# Fitting a nanobody to a bacterial SET domain protein

A loop phenylalanine sits amid this site on a bacterial SET domain-containing protein, offering a greasy ring in a neighbourhood of aspartates and lysines. The binder modelled against it was a nanobody. Every structure and binding effect described here was computed, not measured.

Target sequence: MILVKTKLGKSIKHGIGLLADQFIPKGTITWEYHPLFDSAFTDEEINQMSEPAKKQFFHYAYFDKDLDKHVLCFDDQRFINHSAKKEDINIQSFTRKDIALKDIHLGEELLCDYDQFDNTYFDRINLDRSNLI

Starting nanobody: EVQLLESGGGEVQPGGSLRLSCAASGFSVSTAPMSWYRQAPGKQREWVSVITTTGTDAYAESVKGRFTISRDNAKNTLYLQMSSLRAEDTAVYYCVRHGVRSYARDADTSDYWGQGTLVTVKP

The predicted pose of the binder on its target:
């Protein structure tokens, strides 16, 4: 679940992004996985979804190898974007938490490091990654 | 396979210095966030320092200004430079490769721990 005040807005990358709605000091835990709040799904459970629901699910969900499940954030955390530009990155993502790498000012977008492992996932599910940059 | 091997521990006098090394194999030290943790006898394991994929570092308050985390990509090795050592720094020190949130099913999102290296600061 999100642990800081955020709002949705125009991303500096593409589409909708997660913006700071407060000052966030360096080292703040901005998000942490909560099993009663964020949903984790098996492949069997995902396969029961309609095709439109699966497409939306895979657009936002991430994989947790230790759970062997796809996790969907319940809240606006699902809209967090990634950047390949090192200078724009202000969030270090871990499997189950995010931490502010630097002070994040009101209105700034929260941006994670681009994960190169995304290439094999998107290719396997036939999604155009250009929509995620 | 991911493997982490710590070295450079030993006995040191108060105010002394040590450099810990963590030789990594099975991944590049530049591609994952990495930490040092420590565990003193009879205490819970505690976080000491992290270096991120972007090279940003952070430190626990108890070691800030005395310890420096770094990496050498050519040697595939993580370092912890410890200075102004105190008796409370006595612990087993662990190197950790952190998992990262990923959309790829076969991405390695697990944490990996070394075996540890003992640092003893004499009373």
């Amino acid at each position: 679940m999100i642990l800081v005040k955020t709002k949705l807005g125009k991303s500096i990358k593409h589409g909708i992004g997660l913006l700071a709605d407060q000052f966030i000091p360096k080292g703040t835990i901005t998000w942490e996985y909560h099993p009663l709040f964020d949903s984790a799904f098996t492949d069997e459970e995902i396969n029961q979804m309609s095709e439109p629901a699966k497409k939306q699910f895979f657009h936002y969900a991430y994989f947790d190898k230790d759970l062997d499940k796809h996790v969907l954030c319940f809240d606006d955390q699902r809209f967090i974007n990634h950047s390949a530009k090192k200078e724009d990155i202000n969030i270090q993502s871990f499997t189950r938490k995010d931490i502010a790498l630097k002070d994040i000012h009101l209105g700034e977008e929260l941006l994670c490091d681009y994960d190169q492992f995304d290439n094999t996932y998107f290719d396997r599910i036939n999604l155009d990654r250009s929509n995620l940059i | 396979e991911v493997q982490l091997l710590e070295s450079g521990g030993g006995e040191v006098q108060p105010g002394g210095s040590l450099r810990l090394s963590c030789a990594a194999s099975g991944f590049s030290v530049s591609t994952a966030p990495m930490s040092w943790y420590r565990q003193a006898p009879g205490k819970q394991r505690e976080w000491v320092s992290v270096i991120t994929t972007t090279g940003t570092d952070a430190y626990a308050e108890s070691v800030k200004g005395r310890f420096t985390i770094s990496r050498d990509n050519a040697k595939n090795t993580l370092y912890l430079q410890m200075s102004s050592l105190r008796a409370e720094d006595t612990a087993v020190y662990y190197c950790v490769r952190h998992g990262v949130r990923s959309y790829a099913r076969d991405a390695d999102t697990s944490d990996y721990w070394g075996q540890g290296t003992l640092v003893t600061v004499k009373p």

Numbering runs sequentially along each chain, not by an antibody scheme. All swaps were in the nanobody, and each mutant was compared with the template, the best design up to that point.

## CDR3 beside the target's Thr95 and Asp98

With tyrosine in place of Arg101, predicted affinity fell. This CDR3 arginine had rested against the target's Tyr62 and Ser93 and formed a salt bridge with its Asp98. A neutral ring cannot pair charges, although the mutant could not be placed reliably enough to confirm a cause.

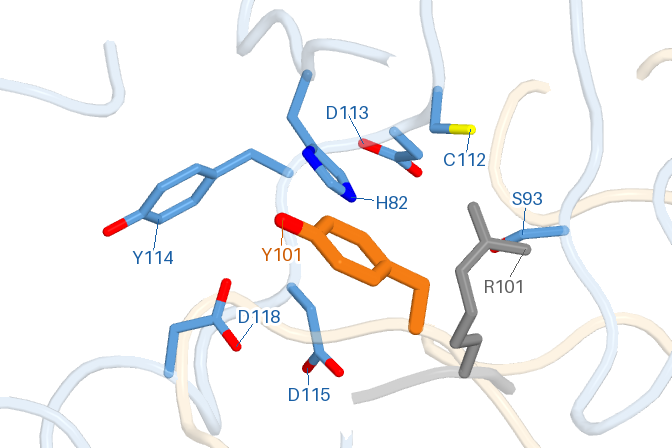
Tyrosine (orange) in place of Arg101 (gray), overlaid on the template's pose, with target residues including Ser93, Asp113 and Asp115 in blue. The close-ups each come from a single predicted structure, whose polar contacts are dashed; the description keeps to bonds found in a majority of the models.

Methionine in place of Gly99, together with lysine in place of Arg101, ranked lower. The glycine had hydrogen-bonded to the target's Thr95, backbone to backbone, a close approach that a side chain might obstruct. The new geometry was uncertain, and the swaps' effects could not be separated here.

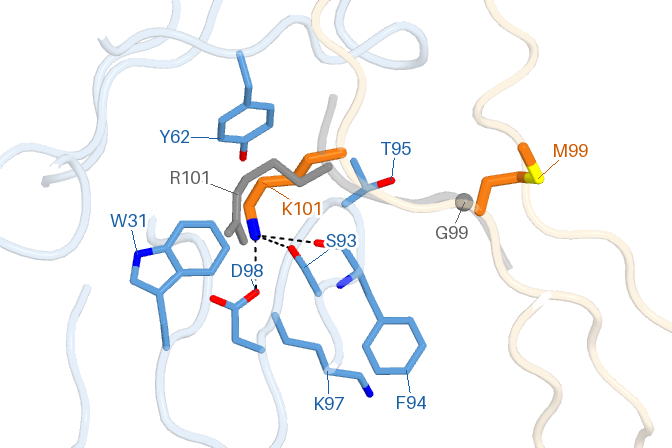
Methionine and lysine in place of Gly99 and Arg101, with target Tyr62, Thr95 and Asp98.

Tyrosine in place of Gly99 was predicted to be harmful. No dependable complex emerged, but a bulky ring plausibly crowded the backbone pairing with the target's Thr95.

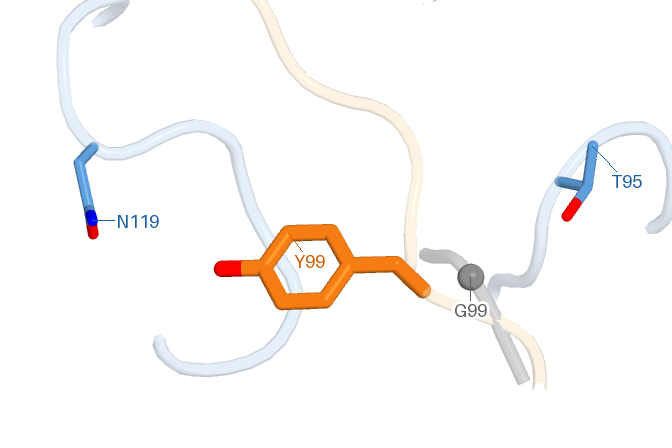
Tyrosine in place of Gly99, with target Thr95 and Asn119.

For lysine in place of Arg101 alone, the predicted effect was negative. Keeping the positive charge was therefore not enough. Lysine lacks arginine's flat, hydrogen-bonding tip, which may have mattered, though its own contacts were unresolved.

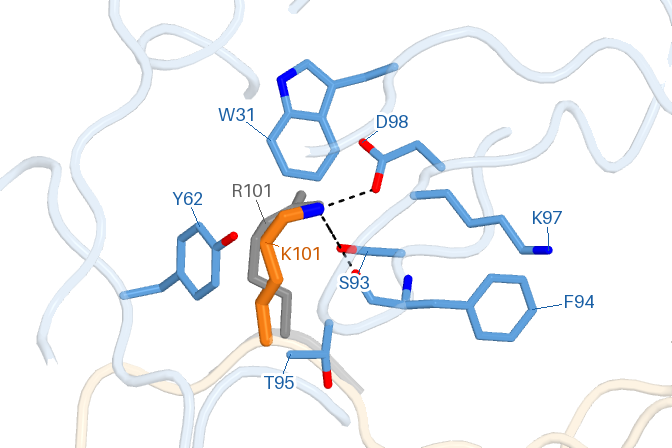
Lysine in place of Arg101, with target Tyr62, Ser93 and Asp98.

## Across the CDR loops

Valine in place of Ala58, with asparagine in place of Thr109, raised predicted affinity. In CDR2, the alanine had lacked a steady partner, whereas the larger valine lay against the target's Lys26, Gly27 and Leu101. In CDR3, asparagine kept threonine's hydrogen bonds to target Lys65 and Thr95, gave up its packing against Thr95, and added a bond to the backbone of target Phe63.

Elsewhere, the nanobody's Tyr37, Trp47 and Val50 picked up target Lys97, Ile99 and Phe94 respectively, while its Thr52 and Thr53 lost contacts. Neither swap could be credited alone, and both entered the template.

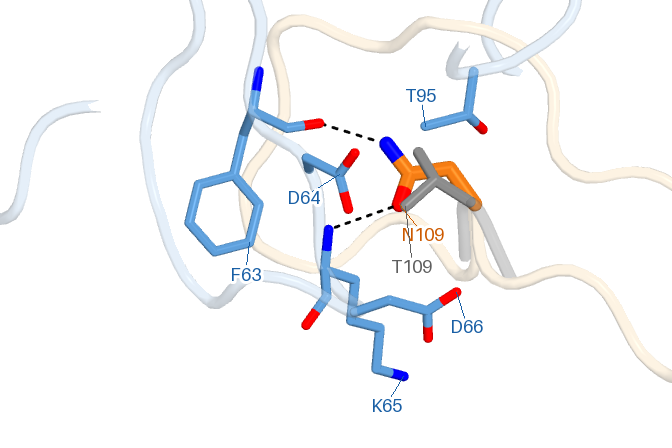
Asparagine in place of Thr109, with target Phe63, Lys65 and Thr95.

Alanine in place of Gly99 ranked lower than this new template. Its arrangement on the target was unclear. Since even a methyl group carried a cost, the pairing with target Thr95 probably relied on glycine's small size or backbone freedom.

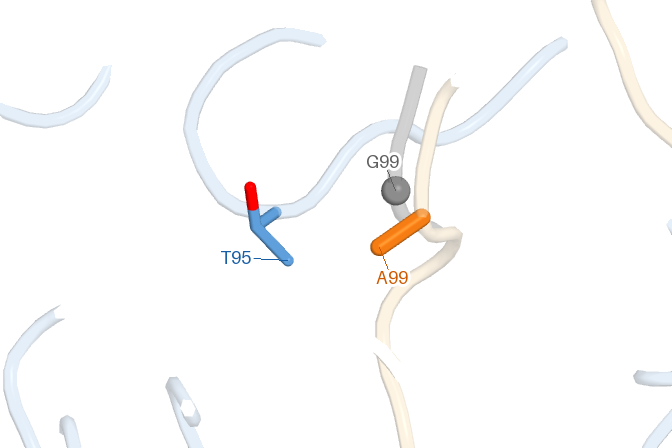
Alanine in place of Gly99, with target Thr95.

When tyrosine in place of Pro33 was combined with threonine in place of Arg101, predicted affinity fell steeply. The CDR1 proline had nestled against target Gln92 and Phe94, while the arginine had engaged target Tyr62, Thr95 and Asp98. With both changed and no trustworthy structure, the cause remained open.

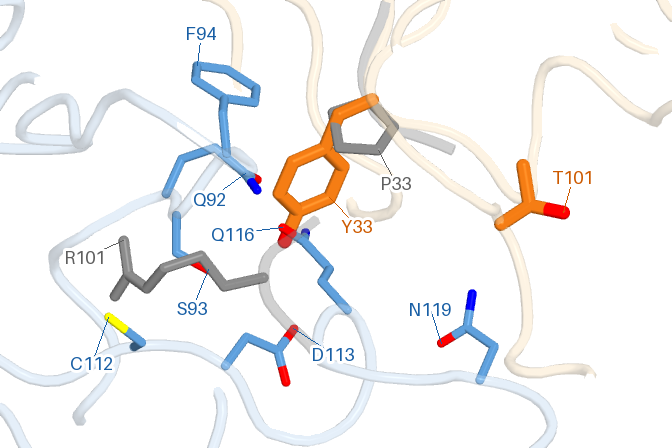
Tyrosine and threonine in place of Pro33 and Arg101, overlaid on the template's pose, with target Gln92, Ser93 and Phe94.

Arginine in place of Tyr103 was predicted to be harmless, and the template stayed as it was. The CDR3 tyrosine had touched target Ala61, Tyr62 and Phe117. Arginine instead lay along the rings of target Phe117, Tyr121 and Phe122 and hydrogen-bonded to the backbone of target His59, apparently an even trade.

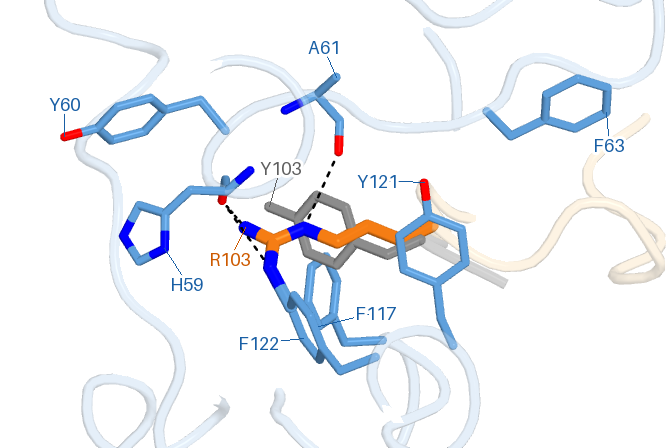
Arginine in place of Tyr103, with target His59, Phe117, Tyr121 and Phe122.

Leucine in place of Thr31 had a strongly negative predicted effect. This CDR1 threonine had made no lasting contact with the target, and the mutant's position was uncertain, so the contacts did not explain the loss.

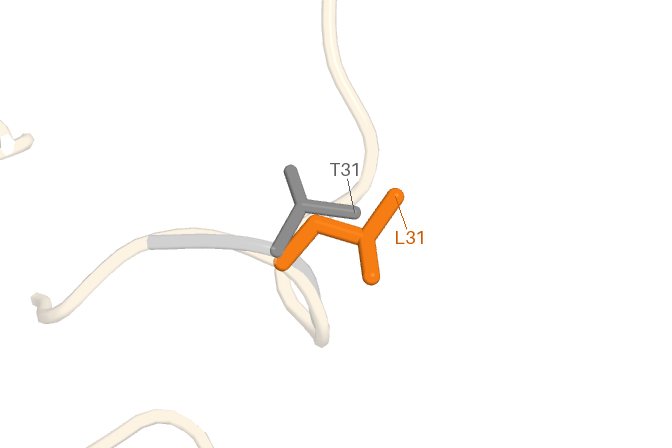
Leucine in place of Thr31, overlaid on the template's pose, with no target residue near enough to draw.

A mutant carrying tyrosine in place of Arg101 and isoleucine in place of Arg105 ranked far lower. In CDR3, Arg105 had leaned on target Phe63 and formed salt bridges with target Asp43 and Asp68. Removing both charges from an acidic surface may have hurt, but there was no reliable model to apportion the loss.

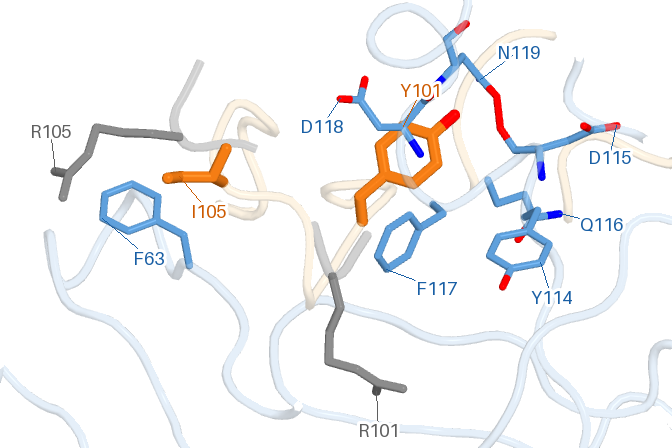
Tyrosine and isoleucine in place of Arg101 and Arg105, overlaid on the template's pose, with target Phe63, Asp115 and Phe117.

With asparagine in place of Pro33 and isoleucine in place of Thr56, predicted affinity dropped. Thr56, in CDR2, had only grazed the target's Leu101. Polar asparagine may have suited target Phe94 less than proline did, but the new contacts were unknown and either swap could have been responsible.

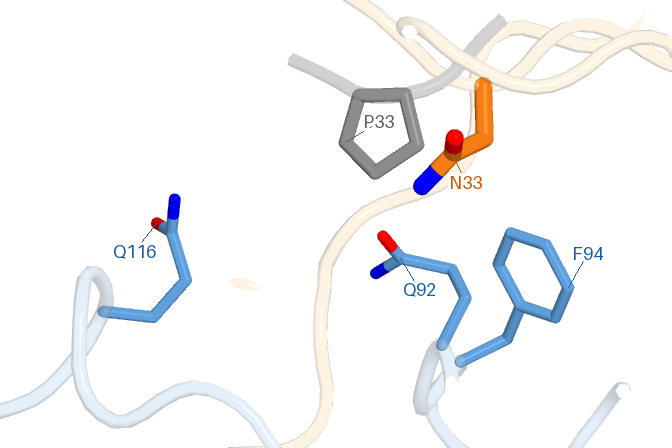
Asparagine in place of Pro33, with target Gln92, Phe94 and Gln116.

Proline in place of Arg105 left the ranking about level and was not kept. The salt bridges to target Asp43 and Asp68 vanished, and proline merely brushed target Phe63 and Arg124. Those bridges seemingly contributed little, as often happens when water competes for the charges.

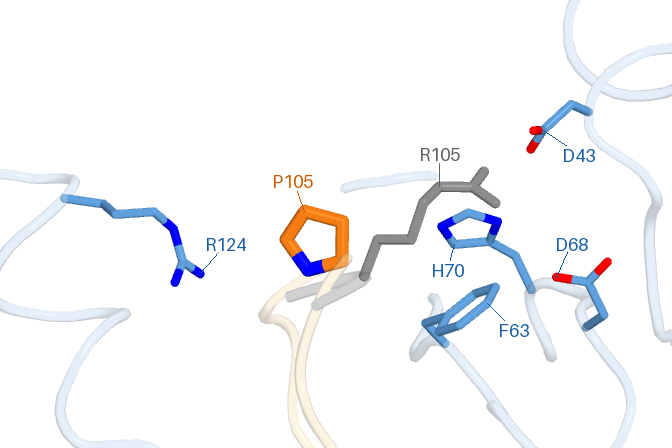
Proline in place of Arg105, with target Asp43, Phe63 and Asp68.

## Around the target's Asp113 and Phe94

Arginine in place of Thr54 was predicted to be helpful. The short CDR2 threonine had simply rested against target Lys86. Arginine kept that contact, added a backbone hydrogen bond there, reached target Ile89 and formed salt bridges with target Asp113 and Asp115. A long, positive side chain appeared to suit this acidic patch, and the swap joined the template.

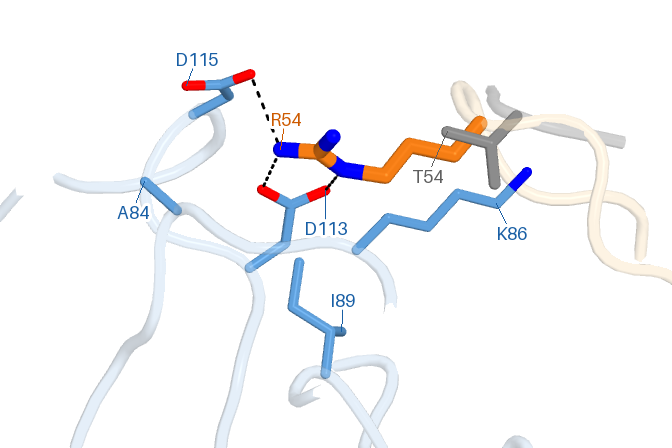
Arginine in place of Thr54, with target Lys86, Ile89, Asp113 and Asp115.

Glutamate in place of His98 ranked higher and was carried forward. Like the histidine at this CDR3 position, it sat against target Phe94, but it also formed a salt bridge with target Lys97. That pairing probably outweighed the accompanying costs: the nanobody's Arg54 lost touch with target Lys86, and its Asp111, while gaining a backbone hydrogen bond to target Asp66, came close to that like charge.

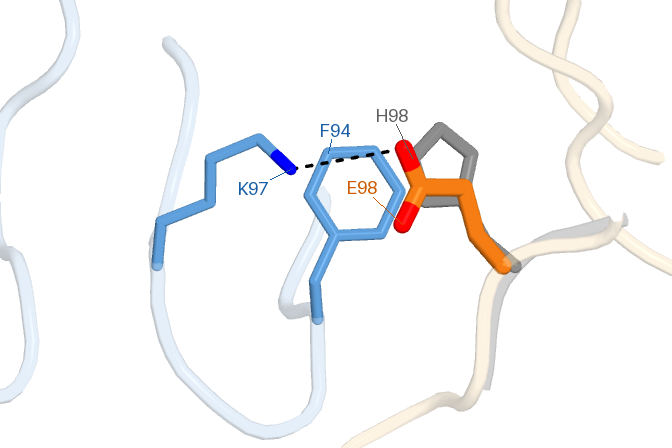
Glutamate in place of His98, with target Phe94 and Lys97.

Threonine in place of Arg101, on its own, left predicted affinity about the same. It lost the salt bridge to target Asp98 but kept contact with target Tyr62 and Phe94, and hydrogen-bonded to target Ser93 through both backbone and side chain. These local bonds may have compensated, at least in this template, which retained arginine.

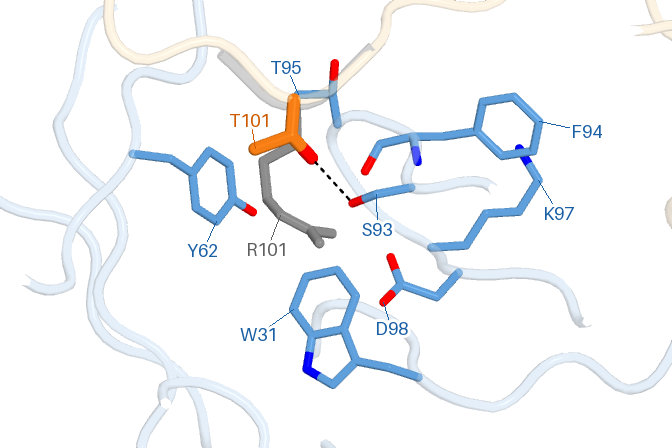
Threonine in place of Arg101, with target Tyr62, Ser93, Phe94 and Asp98.

For lysine in place of Arg54, the predicted effect was neutral, and arginine stayed. Lysine leaned on target Lys86 instead of Ile89 but preserved the salt bridges to target Asp113 and Asp115, suggesting that charge and reach were what counted here.

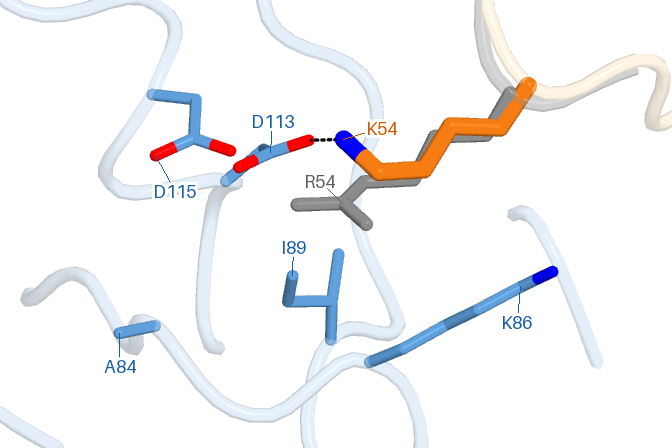
Lysine in place of Arg54, with target Lys86, Asp113 and Asp115.

Isoleucine in place of Pro33, plus leucine in place of Ala107, ranked alongside the template and was not adopted. Isoleucine, nonpolar like proline, covered the same target residues, Gln92 and Phe94. In CDR3, leucine only skimmed target Lys65, as alanine had.

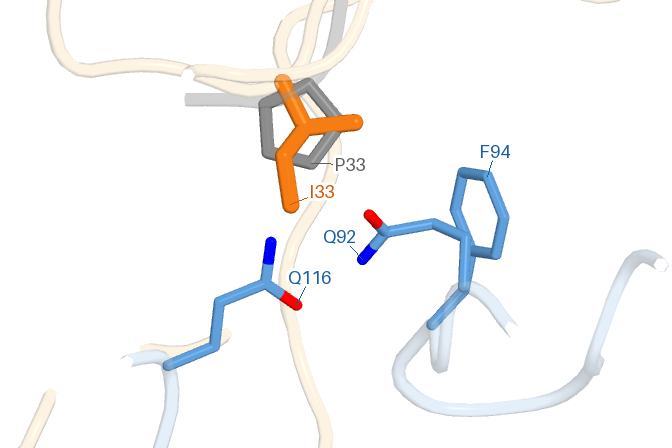
Isoleucine in place of Pro33, with target Gln92, Phe94 and Gln116.

Aspartate in place of Glu98 made little difference to predicted affinity, so glutamate remained. The shorter acid still touched target Phe94 and paired with target Lys97, implying that charge mattered more than length.

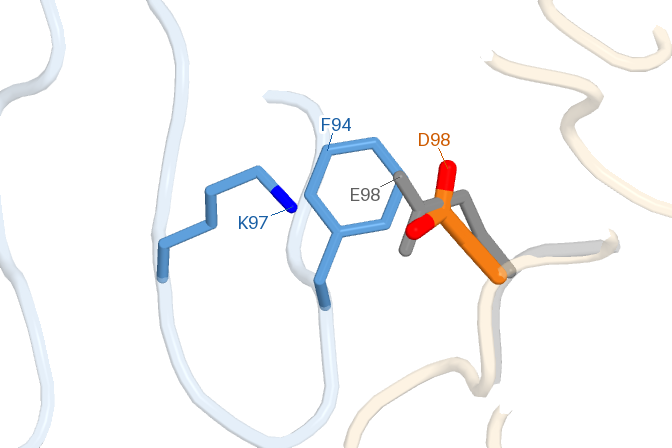
Aspartate in place of Glu98, with target Phe94 and Lys97.

## The whole interface

The best design carried arginine in place of Thr54, valine in place of Ala58, glutamate in place of His98 and asparagine in place of Thr109. It ranked far higher than the start, and its interface was predicted with moderate confidence.

Final nanobody: EVQLLESGGGEVQPGGSLRLSCAASGFSVSTAPMSWYRQAPGKQREWVSVITTRGTDVYAESVKGRFTISRDNAKNTLYLQMSSLRAEDTAVYYCVREGVRSYARDADNSDYWGQGTLVTVKP

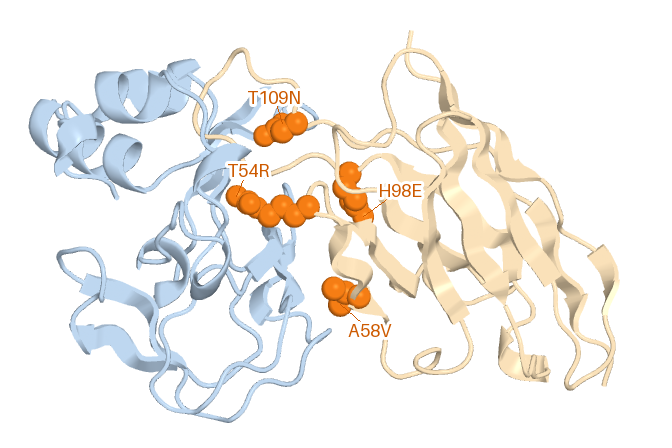
The final complex, with the target pale blue, the nanobody pale orange and side chains that differ from the start as orange spheres.

The predictions favored matching particular target charges: arginine or lysine at nanobody position 54 for target Asp113 and Asp115, and either acid at position 98 for target Lys97. They also favored the nanobody's Val58 and Asn109, tested only as a pair, with proline or isoleucine at position 33 against target Phe94. Position 101 accepted arginine or, in a later template, threonine, while positions 103 and 105 each tolerated a very different side chain.

The computed results argued against tyrosine or lysine at nanobody position 101 and leucine at 31, and less directly against tyrosine or asparagine at 33. At position 99, where the nanobody's backbone met that of target Thr95, they favored glycine over every alternative tried.